The target is a bacterial nucleotidyltransferase-like protein, possibly a single domain of it.

Target sequence: MDIRVEEKEYKTLLEKELERITAELKKLGAEKILLFGSYAAGREDLFTDLDIIAVLKSDLPFIERVGFIYRKIVPKVAADILVYTPEEWQTVKEKPFFKRAAAEGRVLYEKVGNGRG

The starting minibinder, 94 residues long: MGDIYVVEVGDGDEKEFKKNKKKLREKFKDKASIRITPDEKLYFFIPKKEDEELDKDEVKEVAKEVLGLEGEEAYLYEVDENNKAKIVYDFKKN

Co-folded model of the target and the binder:
Amino acid sequence: MDIRVEEKEYKTLLEKELERITAELKKLGAEKILLFGSYAAGREDLFTDLDIIAVLKSDLPFIERVGFIYRKIVPKVAADILVYTPEEWQTVKEKPFFKRAAAEGRVLYEKVGNGRG
Amino acid sequence: MGDIYVVEVGDGDEKEFKKNKKKLREKFKDKASIRITPDEKLYFFIPKKEDEELDKDEVKEVAKEVLGLEGEEAYLYEVDENNKAKIVYDFKKN
Repeated sequence: MDIRVEEKEYKTLLEKELERITAELKKLGAEKILLFGSYAAGREDLFTDLDIIAVLKSDLPFIERVGFIYRKIVPKVAADILVYTPEEWQTVKEKPFFKRAAAEGRVLYEKVGNGRG
Repeated sequence: MGDIYVVEVGDGDEKEFKKNKKKLREKFKDKASIRITPDEKLYFFIPKKEDEELDKDEVKEVAKEVLGLEGEEAYLYEVDENNKAKIVYDFKKN
């Protein structure tokens, strides 16, 4: 298979999956969605992941939350979907990895206005 | 939808994580991904392929060979379809 054809098809799939995943995270109650990593930096080769941080309320422990979110989304591309509660996000956002992700990435969605509703 | 396997790894640096993720993707294609806990532990996340059974012994052996986890503080979890997690292998005790 021609690598150039595969990369063009993968680029289209990445774009469509990002839109779909963002919409699903909003349905799950996400308050903030941040795209970071290589895709946010403009890379779209066959090794490019979608790297996403989502902030949403959850009563699930971390490992069960990861499974729940995966089963709701079922990504069709390689995707690192990092999900934190608002409380967890206030702590992790100050750590070096997450500060760099926010600085180099872009906010896809952030809830505003009269609250959480 | 079936079982999900998670390899929980203790401390490590970001460059090692990226290298190990790439190696896992060579074995599990694009379904291997990472998660990072609030206390910065790394999870390698390996869901069942749609058209295949995912074998816990295969995940265990890849983690040993590719990630070098034999004897390390690390755990293999199985997360069932109800999102109930249990440890199915302890890399340090074996």

The site on the target includes a helix bearing F62, I63, V66, Y70 and R71, a strand running through D80 and Y84, the loop residue D49, and a helical patch around F97. Each step makes one mutation in the parent sequence, the best binder so far. All structures and effects here come from computation, and none from experiment.

Does binding get better or worse with G2->E?

Result: Worse, according to the prediction. In its loop, the binder's G2 makes a backbone hydrogen bond to target R71. Glutamate finds no steady partner, and binder V79 loses its own bond to that arginine.

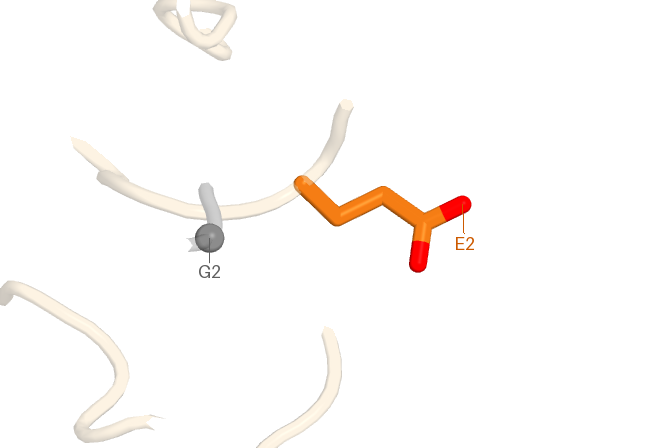
G2->E, with the old binder laid onto the new pose, the old residue gray and the new orange; target residues, blue in close-ups, are too distant to appear. Each close-up shows one of several predicted models, with close polar atoms joined by dashes; the discussion ignores those that don't recur across predictions.

How does G2->R look for binding?

Result: Poor; predicted binding deteriorates. The new arginine only grazes target R71, and the backbone bond disappears again. Since both charges fail, this loop may depend on glycine's small size or flexibility.

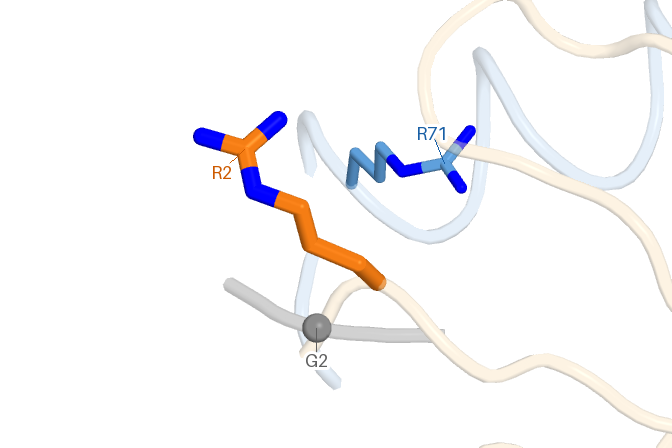
G2->R beside target R71.

If we swap in F45->I, does the binder hold on any differently?

Result: Not really; the modelled hold is about the same. The binder's third strand gives up a ring lying against target V66 and Y70, and isoleucine makes no lasting contact. The pose shifts, and new contacts elsewhere may compensate. The parent sequence stays.

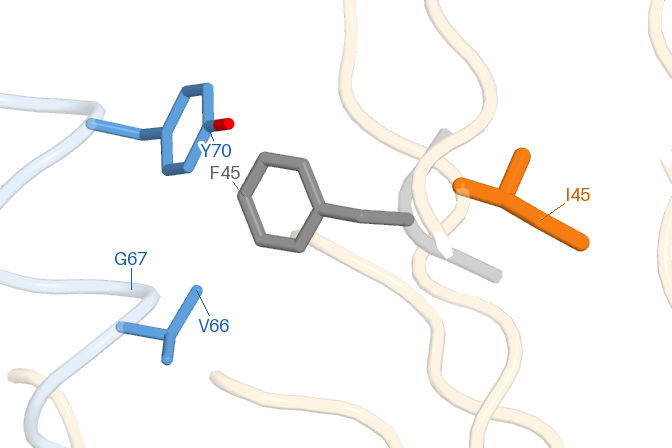
F45->I with target V66, G67 and Y70.

Where does I34->N stand relative to the parent sequence?

Result: Behind it, by prediction. This position on the binder's second strand keeps its backbone hydrogen bond to target D80, so its own contacts do not explain the loss. Asparagine may simply support a strand less well than isoleucine.

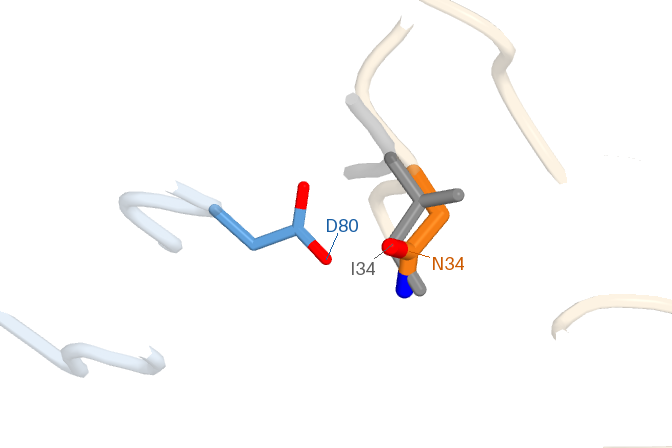
I34->N beside target D80.

Is R35->H a gain, a loss or neutral for binding?

Result: A predicted gain, and H35 enters the parent sequence. Arginine on the binder's second strand touches target F62, V66 and I81 and hydrogen-bonds to the I81 backbone. Histidine rests against target F62, V66 and Y70. A compact, mostly uncharged ring plausibly suits this hydrophobic patch better than a long cation.

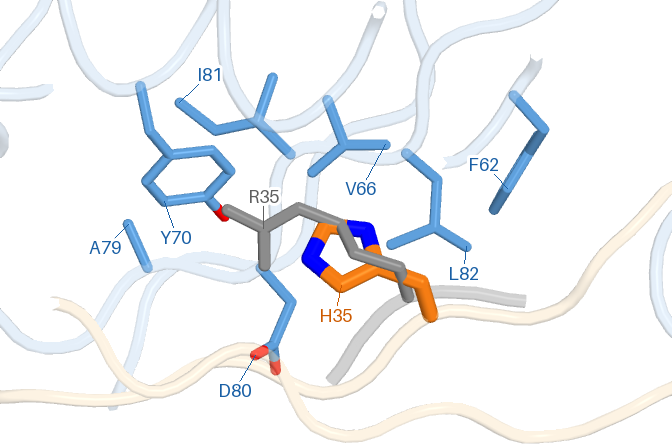
R35->H among target F62, V66, Y70 and I81.

Can you tell me whether binding weakens or strengthens with N83->H?

Result: It weakens, the prediction says. On the binder's fifth strand, both residues touch target F68, but histidine lacks asparagine's hydrogen bond to target R71, which probably accounts for the drop.

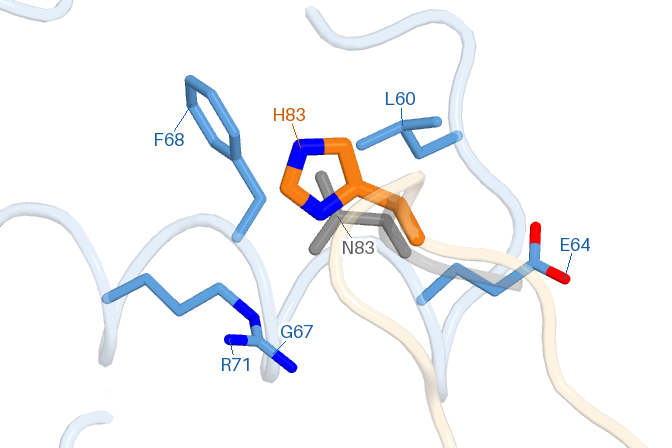
N83->H near target F68 and R71.

What is the outlook for I4->D?

Result: Unremarkable, with computed binding about unchanged, so I4 stays. The binder's first strand trades packing against target R71 for a salt bridge to it. Binder M1 and G2 meanwhile let go of that arginine, perhaps cancelling the benefit.

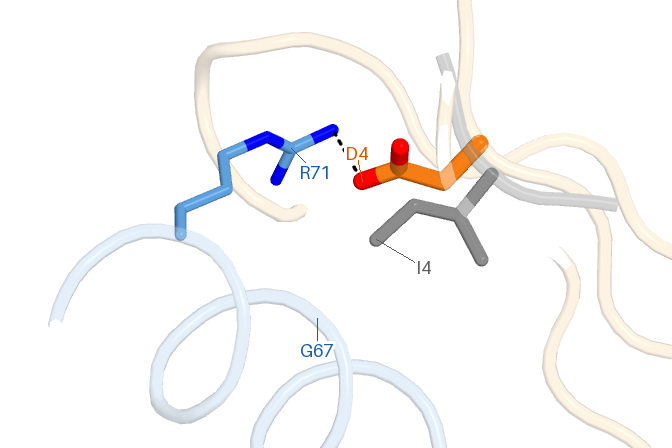
I4->D with target G67 and R71.

With P38->Q, does the binder grip any differently?

Result: Yes, it is predicted to lose hold. The binder's loop proline nestles against target F62, Y84 and E88, with a backbone hydrogen bond to target K95. Of these, glutamine keeps only E88. The rigid ring probably shapes the loop to fit.

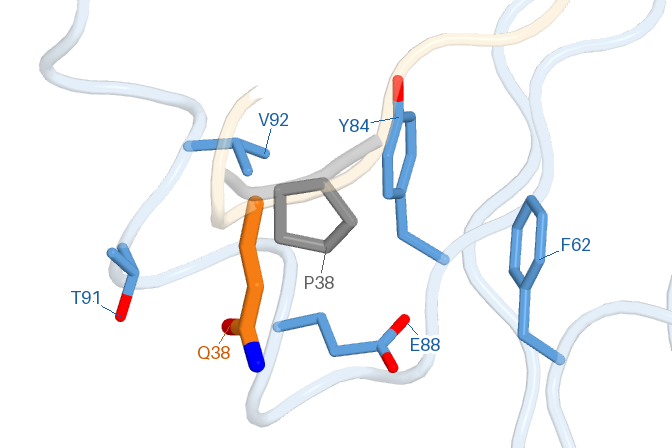
P38->Q near target F62, Y84 and E88.

Where does S33->N place against the parent sequence?

Result: Behind it in modelled binding. Serine on the binder's second strand hydrogen-bonds to target Y70 and touches both it and target D80. Asparagine merely leans on the tyrosine, suggesting that its longer amide cannot stand in for the hydroxyl.

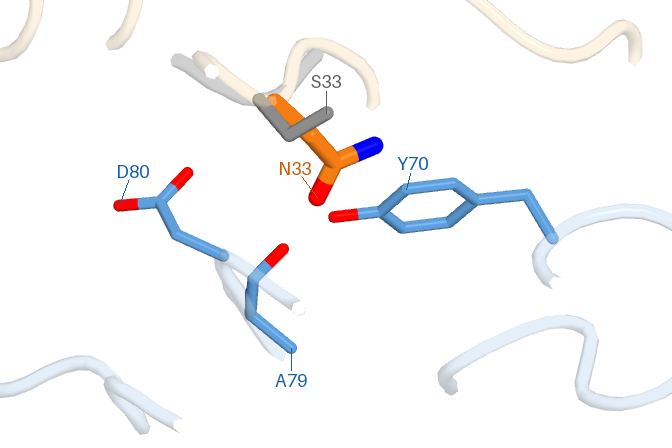
S33->N with target Y70, A79 and D80.

Would you label E81->D a gain, a loss or neutral?

Result: Neutral, as computed, and it is not kept. Either acid in this binder loop only brushes target R71, so shortening it seems to put little at stake.

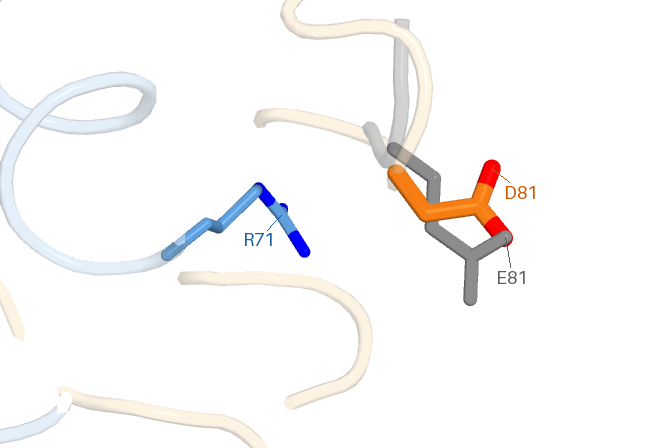
E81->D beside target R71.

Is binding better or worse with Y43->V?

Result: Neither, by prediction, and Y43 stays. Tyrosine on the binder's third strand contacts target I63, whereas valine contacts target F62. One hydrophobic contact appears to replace another.

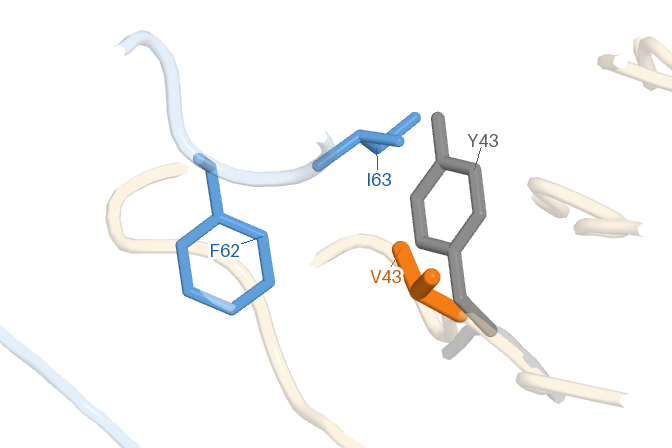
Y43->V with target F62 and I63.

How does binding look with H35->W?

Result: Very poor; predicted binding falls sharply. Tryptophan keeps target F62 and V66 and reaches target R65, L82 and V83, but leaves Y70. The binder's first helix also loses contacts with target R100 and F36. The larger ring may unsettle the surrounding fit, even while touching more residues itself.

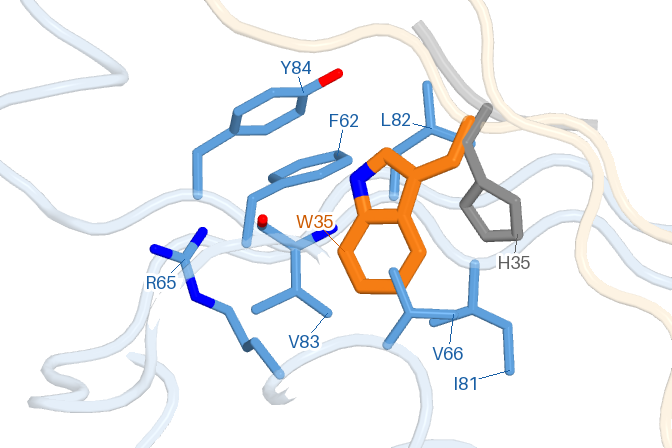
H35->W among target F62, R65, V66, L82 and V83.

If we put in R25->K, does the hold change?

Result: Not really; it is expected to be much as before, and R25 stays. Arginine on the binder's first helix forms salt bridges with target D49 and D80 and touches target A78, while lysine scarcely reaches D49. The contacts do not explain why this costs so little.

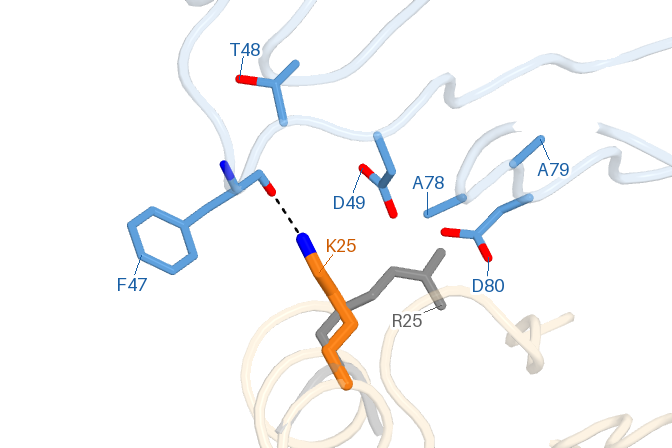
R25->K near target D49, A78 and D80.

How does V6->W compare with the parent sequence?

Result: It falls behind in predicted binding. Valine on the binder's first strand touches target I63, and tryptophan adds target F62 and V66. However, binder F45 loses target I63, and binder V79 loses its bond to target R71, so the bulk may displace neighbours.

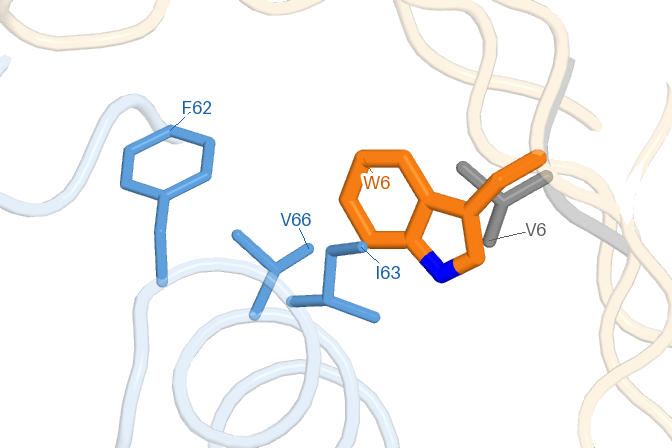
V6->W with target F62, I63 and V66.

Does V79->F count as a gain, a loss or neutral?

Result: A computed gain, and F79 joins the parent sequence. Valine on the binder's fourth strand offers a backbone hydrogen bond to target R71; phenylalanine instead lies against target I63, E64 and R71. Binder D3 gains a salt bridge to that arginine as M1 and G2 release it. The ring's broader packing and the new charge pair may both help.

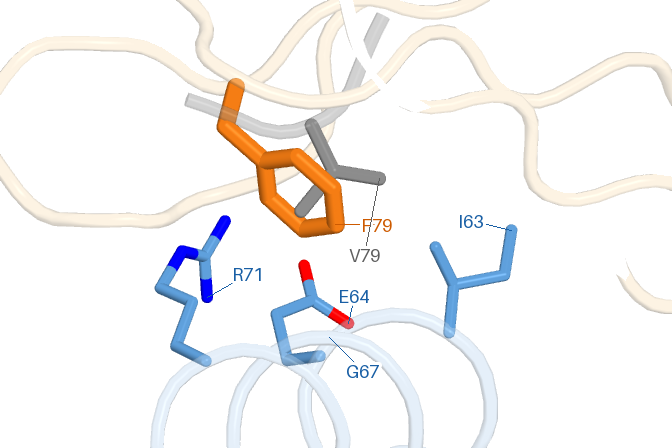
V79->F among target I63, E64, G67 and R71.

Does binding improve or worsen with N83->S?

Result: It is expected to worsen. Binder N83 now rests against target R71, while serine makes no stable contact. Binder D3 and F79 also lose that arginine, suggesting that asparagine helps hold it in place.

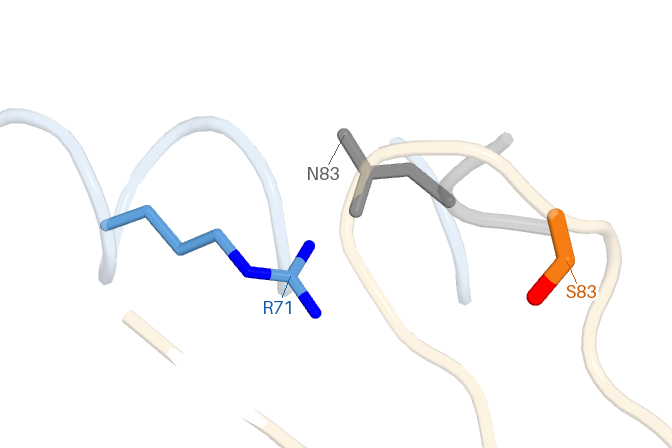
N83->S beside target R71.

The best design is R35->H + V79->F, predicted to bind far better than the start, with a confidently modelled interface.

Final sequence: MGDIYVVEVGDGDEKEFKKNKKKLREKFKDKASIHITPDEKLYFFIPKKEDEELDKDEVKEVAKEVLGLEGEEAYLYEFDENNKAKIVYDFKKN

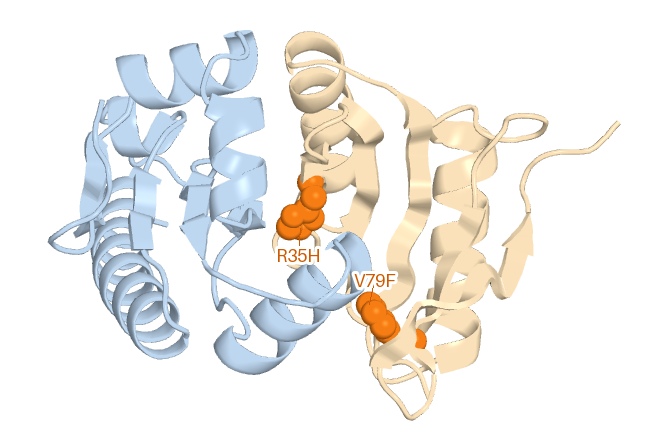
The final complex, with the target pale blue, the binder pale orange and the side chains from R35->H + V79->F as orange spheres.

So what does this target want from a binder? The predictions favor a compact ring at binder position 35, where histidine meets target F62, V66 and Y70, and phenylalanine at 79 against target I63, E64 and R71. Backbone hydrogen bonds from binder I34 and I36 to target D80 and Y84 join the strands, while the binder's E14, K21 and R25 supply complementary charges.

The predictions also favor keeping the binder's flexible G2, small hydroxyl-bearing S33, strand-forming I34, rigid P38 and the amide of N83 beside target R71. Binder positions 4, 25, 43, 45 and 81 tolerate the one substitution tried at each, without benefit. What the predictions advise against is a charged side chain at binder position 2, and tryptophan at 6 or, above all, at 35.